# Fitting a helical minibinder to UPF0339 protein ACIAD0721

The binding site on UPF0339 protein ACIAD0721 is a stretch of strands and loops where oily side chains lie among acidic and basic ones. A binder has to cover the oily patches without stranding a charge away from water or a partner. Here a 90-residue helical minibinder attempts this, mainly with helices 1 and 3. All structures and changes in binding are computed, not measured.

Target: MSGWYEISQAKDGQYRFVLKAGNGEIILTSELYKAKASAENGIASVQKNSSDDARYERLVAKNDKPYFNLKAANHQVIGTSQFYASEQSRDKGIESVKNNGTTATVKDLTG

Starting binder: SEEEEEKSRLIYEFLDLVDELKDAKSLEDIRKVARKIVFVIRELKRKFPERSVKDLMEGYIEFVKERQGEDEYAEIRERVFEILMELAAQ

A model of the two together, with the target as the first chain:
């Protein structure tokens, strides 16, 4: 099963999306958006940018665990990854976002 | 499955609470939200101990911490985020 996006509404009324891999694992989590349309534009931005390696900001947390952000062309962060045990597993996580990010499937959990 | 639905619900509750901590503007609110986050972290670790859940919690705490606003409570919130990240990582 290919991956999909989920749009949801946080308790404060703002919107978030996640990208899930086919096994249901969240591989990218967005910032909060004040408007649902902005979250939808964020999904479109991931669909557009996820194939481009230059859009991935590779980071190391204070506890030495690698992770990444996906960025738009204007350098704004679209979403963040989980932490990884190694740079190699972080790079596999980036490949997972590349493979799943172009999905057209969006589940709307707002309601 | 019912198990995967419960995992998703707890994960979303975790995400929402971490976002709420970013916006907390008093010591009382910070303490209240932090207690709720601790509870959800412990429930996720107990029910869904797989590494991916732990790693997601750590990553999201870092993401929100790095994007919190600058106000008189920002340093306190940052210390709380760091404590919560250590709890998630255990």

Each mutant is made from, and compared with, the incumbent, meaning the best design so far. Mutations are always in the binder.

## Leu15Phe

Would Leu15Phe be a step backward for this binder?

Prediction: No, a step forward, and it becomes the incumbent. In helix 1, leucine packs only against target Arg16, whereas phenylalanine also reaches Ile26 and Thr29. The broad ring probably covers more of this patch. Binder Ser8 also gains a hydrogen bond to target Lys20.

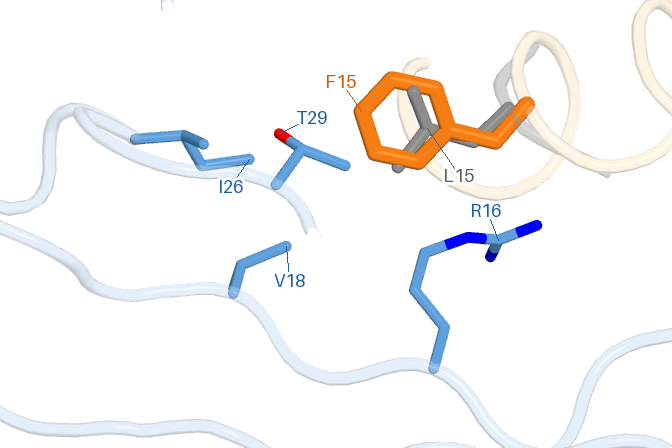
Leu15Phe beside target Arg16, Val18, Ile26 and Thr29, with the old side chain gray, the new one orange and the target's residues blue. Each close-up shows one of several predicted models, with close polar atoms joined by dashes; some don't hold up in repeat predictions, and the text doesn't count them.

## Tyr60Arg

Is this binder improved by Tyr60Arg?

Prediction: It appears not; binding worsens sharply. The helix 3 tyrosine hydrogen-bonds to target Arg16 and rests on Thr29. Arginine loses both contacts and brings a positive charge near that same Arg16, so repulsion likely compounds the loss.

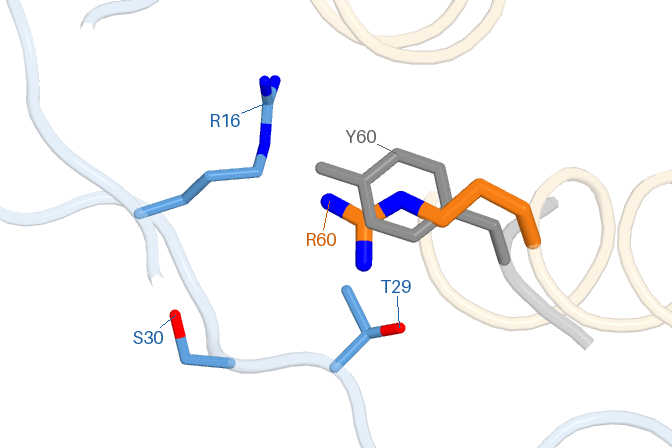
Tyr60Arg with target Arg16, Thr29 and Ser30.

## Ser8Trp

Is binding gained or reduced with Ser8Trp?

Prediction: Greatly reduced. This helix 1 position trades its hydrogen bond to target Lys20 for packing against Lys20, Glu25 and Ile26. Despite the added contact, the lysine may be better served by a small polar partner.

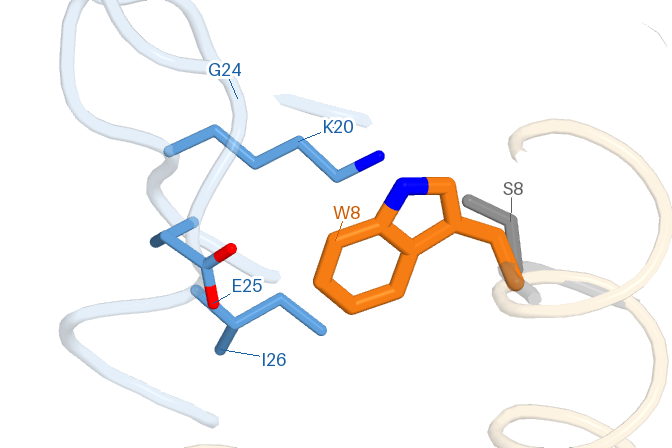
Ser8Trp with target Lys20, Gly24, Glu25 and Ile26.

## Leu56Asn and Phe63Tyr

Would Leu56Asn with Phe63Tyr set this binder back?

Prediction: Yes, a long way. In helix 3, Asn56 keeps contact with target Ile26 and hydrogen-bonds to its backbone, but loses Gln82. Tyr63 bonds to the backbone of target Glu31 but leaves Ser30 and Val77. The new bonds may not repay the lost packing, though neither mutation can be blamed alone.

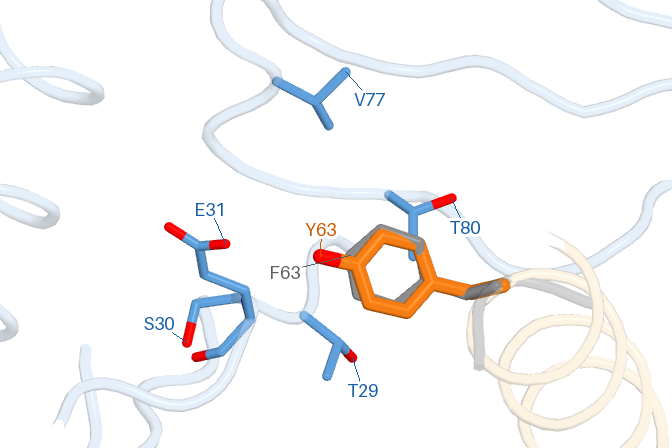
Phe63Tyr with target Thr29, Ser30, Glu31, Val77 and Thr80.

## Tyr12Val

Does Tyr12Val improve this binder?

Prediction: It appears not; the mutant fares far worse. The helix 1 tyrosine hydrogen-bonds to target Glu6, which short, nonpolar valine cannot do. The mutant has no reliable modelled placement, so its contacts are unknown.

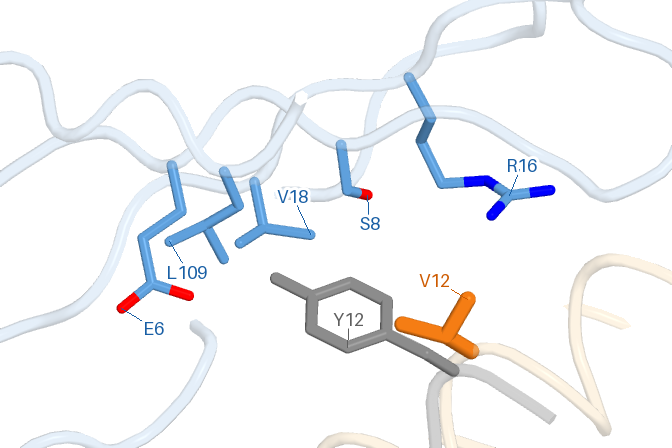
Tyr12Val with target Glu6, Ser8, Arg16, Val18 and Leu109.

## Phe15Ile

Is binding gained or reduced with Phe15Ile?

Prediction: Reduced, by a wide margin. Isoleucine retains target Arg16 but lets go of Ile26 and Thr29. Leucine has the same limited reach, suggesting that being hydrophobic is not enough without the ring's span.

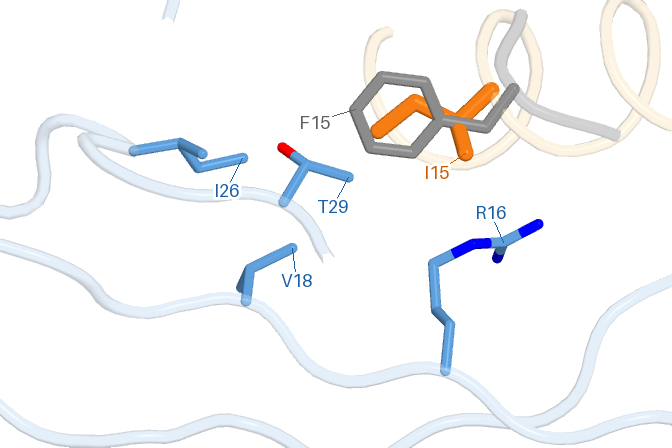
Phe15Ile with target Arg16, Val18, Ile26 and Thr29.

## Glu58Tyr

Would Glu58Tyr be a step backward?

Prediction: Yes, binding worsens greatly. The helix 3 glutamate hydrogen-bonds to target Asn63, forms a salt bridge with Lys65 and touches Phe83. Tyrosine only packs against Asn63 and Phe83. Binder Asp55 also loses its backbone hydrogen bond to target Phe83, so the bulky ring may disturb its neighbors.

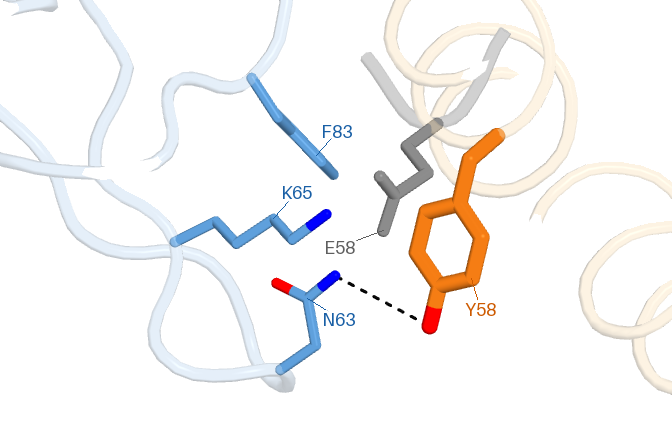
Glu58Tyr with target Asn63, Lys65 and Phe83.

## Arg67Tyr

Is this binder improved by Arg67Tyr?

Prediction: It appears not; binding falls steeply. Both side chains merely graze target Val77 from helix 3. Binder Arg51 now lies near the like-charged target Lys65, but the local contacts do not explain so large a loss.

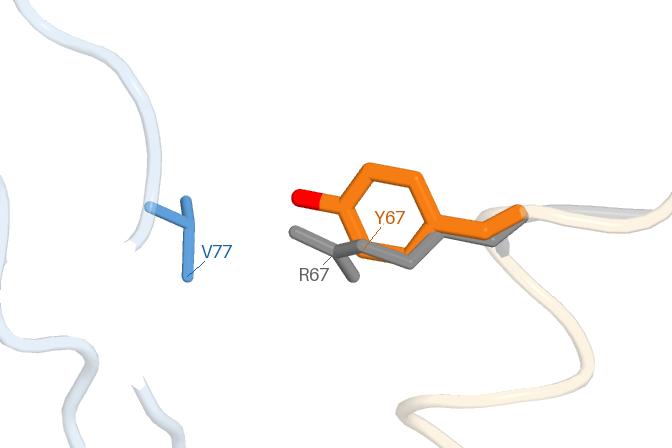
Arg67Tyr with target Val77.

## Leu56Tyr

Does binding rise or fall with Leu56Tyr?

Prediction: It falls a long way. Tyrosine keeps leucine's contacts with target Ile26 and Gln82 and adds a hydrogen bond to Thr29. Binder Asp16 meanwhile leaves target Ala10, so accommodating the ring may shift the fit.

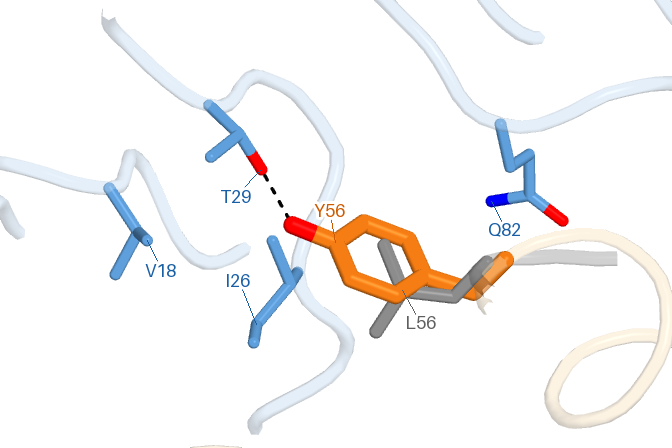
Leu56Tyr with target Val18, Ile26, Thr29 and Gln82.

## Leu56Phe

Would Leu56Phe be a step backward for this binder?

Prediction: Yes, a large one. The mutant cannot be placed on the target with confidence. Since rings with and without a hydroxyl both fare badly, size or shape is the likelier obstacle beside target Ile26.

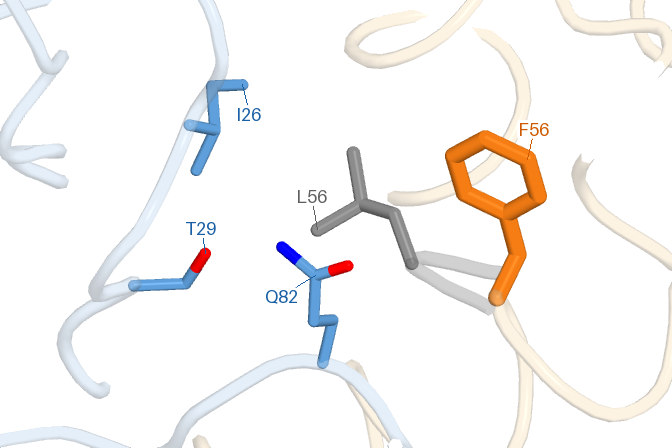
Leu56Phe, laid onto the earlier design's pose, with target Ile26, Thr29 and Gln82.

## Ser8Asp and Glu58Met

Is this binder improved by Ser8Asp with Glu58Met?

Prediction: It appears so, and both mutations join Phe15 in the new incumbent. Asp8 replaces a hydrogen bond to target Lys20 with a salt bridge, although it sits near the like-charged Glu6. Met58 gives up the contacts with target Asn63 and Lys65 but keeps Phe83, a natural partner for a flexible, oily chain. Either mutation, or both, could supply the gain.

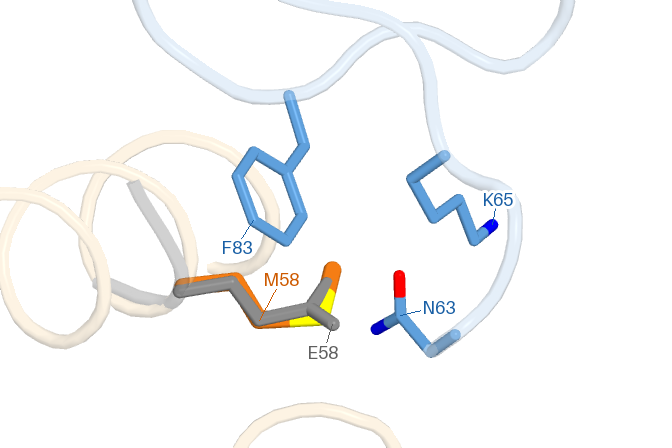
Glu58Met with target Asn63, Lys65 and Phe83.

## Phe63Met

Is binding gained or reduced with Phe63Met?

Prediction: Sharply reduced. Phenylalanine lies against target Ser30, Glu31, Val77 and Thr80. Methionine picks up Thr29 but loses Glu31 and Val77, so a thin chain seems a poor substitute for the flat ring.

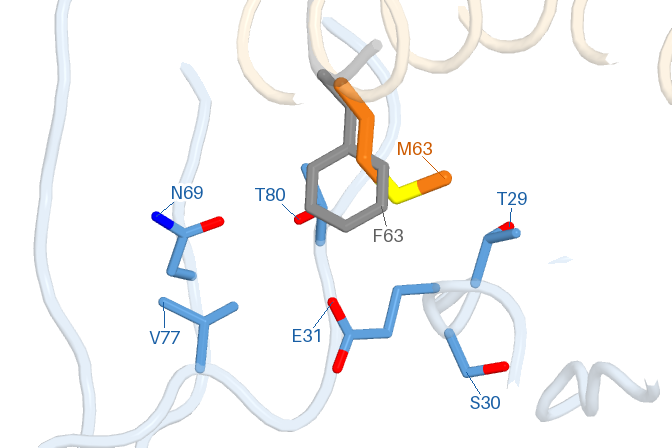
Phe63Met with target Thr29, Ser30, Glu31, Asn69, Val77 and Thr80.

## Met58Leu

Would Met58Leu set this binder back?

Prediction: Yes, binding worsens greatly. Both residues touch target Phe83, but with leucine, binder Met85 loses Phe83 and binder Ser52 loses target Glu25. Leucine's branch may fit less readily than an unbranched chain.

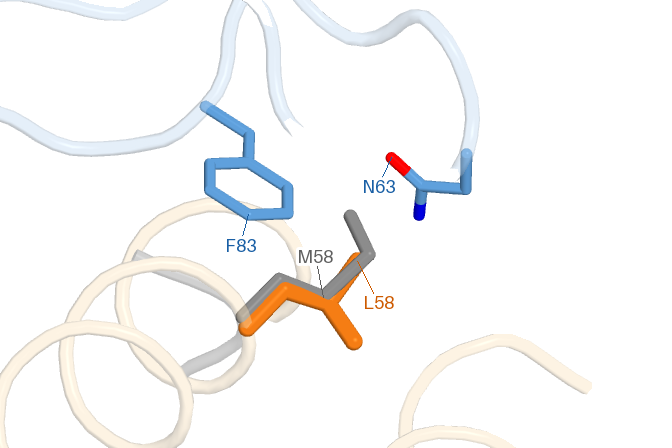
Met58Leu with target Asn63 and Phe83.

## Glu62Ala

Does Glu62Ala improve this binder?

Prediction: It appears not; binding is much weaker. The helix 3 glutamate packs against target Tyr67 and Phe83, while alanine reaches only Phe83. Length may matter here, since even a charged side chain offers carbon atoms for packing.

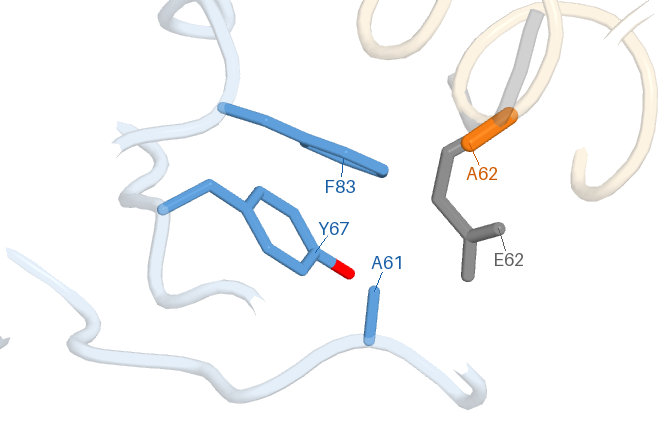
Glu62Ala with target Ala61, Tyr67 and Phe83.

## Asp55Gly

Is binding gained or reduced with Asp55Gly?

Prediction: Gained, and this mutant takes over as incumbent. Glycine sheds aspartate's packing against target Gln82 and Phe83 but keeps the backbone hydrogen bond to Phe83. Binder Tyr60 also regains its bond to target Arg16. Glycine is usually costly in a helix, but here it may let helix 3 settle against the target's loop.

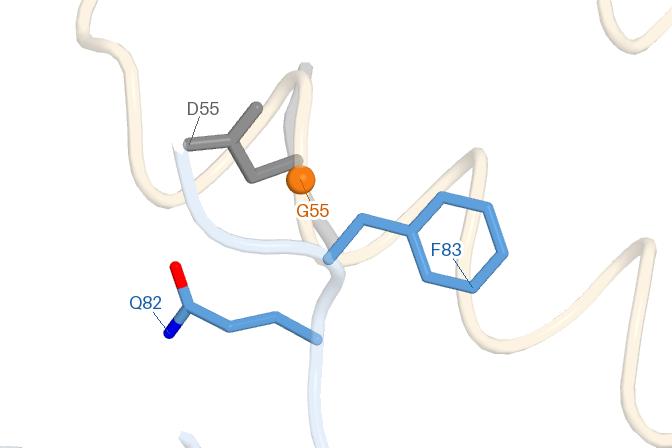
Asp55Gly with target Gln82 and Phe83.

## Gly55Asn

Would Gly55Asn be a step backward?

Prediction: Yes, binding worsens. Asparagine restores packing against target Gln82 and Phe83 and adds a second hydrogen bond to the Phe83 backbone. Since this neutral residue also trails glycine, bulk seems a better explanation than aspartate's charge alone.

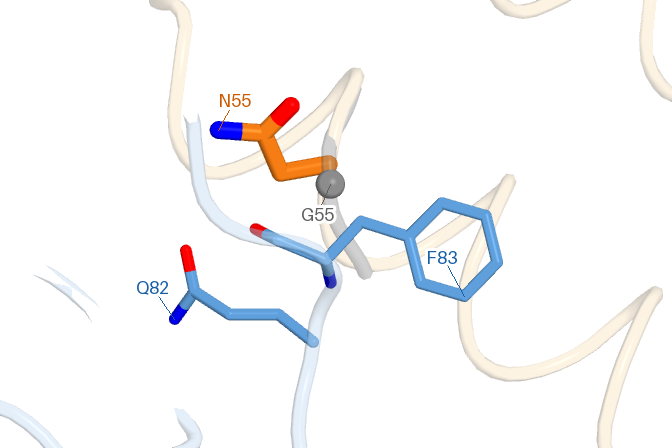
Gly55Asn with target Gln82 and Phe83.

## The resulting design

The best design carries Ser8Asp, Leu15Phe, Asp55Gly and Glu58Met. Its interface is modelled with confidence, and it is predicted to bind far better than the starting binder.

Final binder: SEEEEEKDRLIYEFFDLVDELKDAKSLEDIRKVARKIVFVIRELKRKFPERSVKGLMMGYIEFVKERQGEDEYAEIRERVFEILMELAAQ

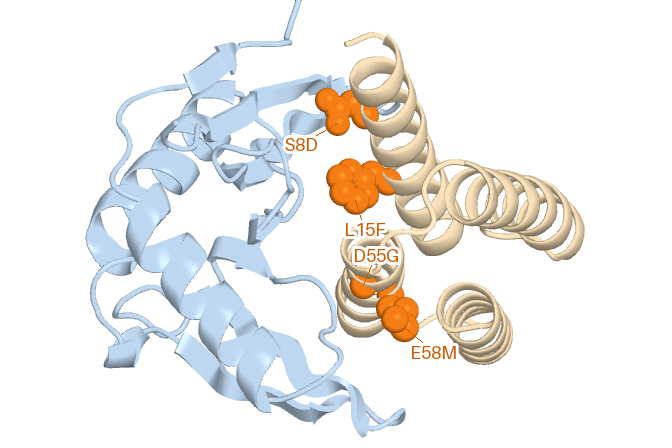
The whole final complex, with the target pale blue, the binder pale orange and the side chains that differ from the start as orange spheres.

## What this target wants

On binder helix 1, the predictions favor phenylalanine at 15, spanning target Arg16, Ile26 and Thr29, and tyrosine at 12, bonding to target Glu6. A small polar residue suits position 8, facing target Lys20. Binder Asp16 and Asp19 form salt bridges with target Arg16 in both the starting and final models, though neither is varied.

On binder helix 3, they favor tyrosine at 60 beside target Arg16, phenylalanine at 63 against target Val77 and Thr80, and leucine at 56 against target Ile26. Around target Phe83, they favor glycine at 55, glutamate's length at 62 and flexible methionine at 58, although methionine's gain over glutamate is seen only alongside Asp8. Binder Arg67 is best kept, for reasons that remain unclear.

The predictions disfavor a positive charge facing target Arg16, large rings at binder positions 8, 56 and 58, leucine at 58, and giving up the rings at 12, 15, 60 or 63. Extra contacts alone are a poor guide, since several mutants add a hydrogen bond and are still predicted to bind less well.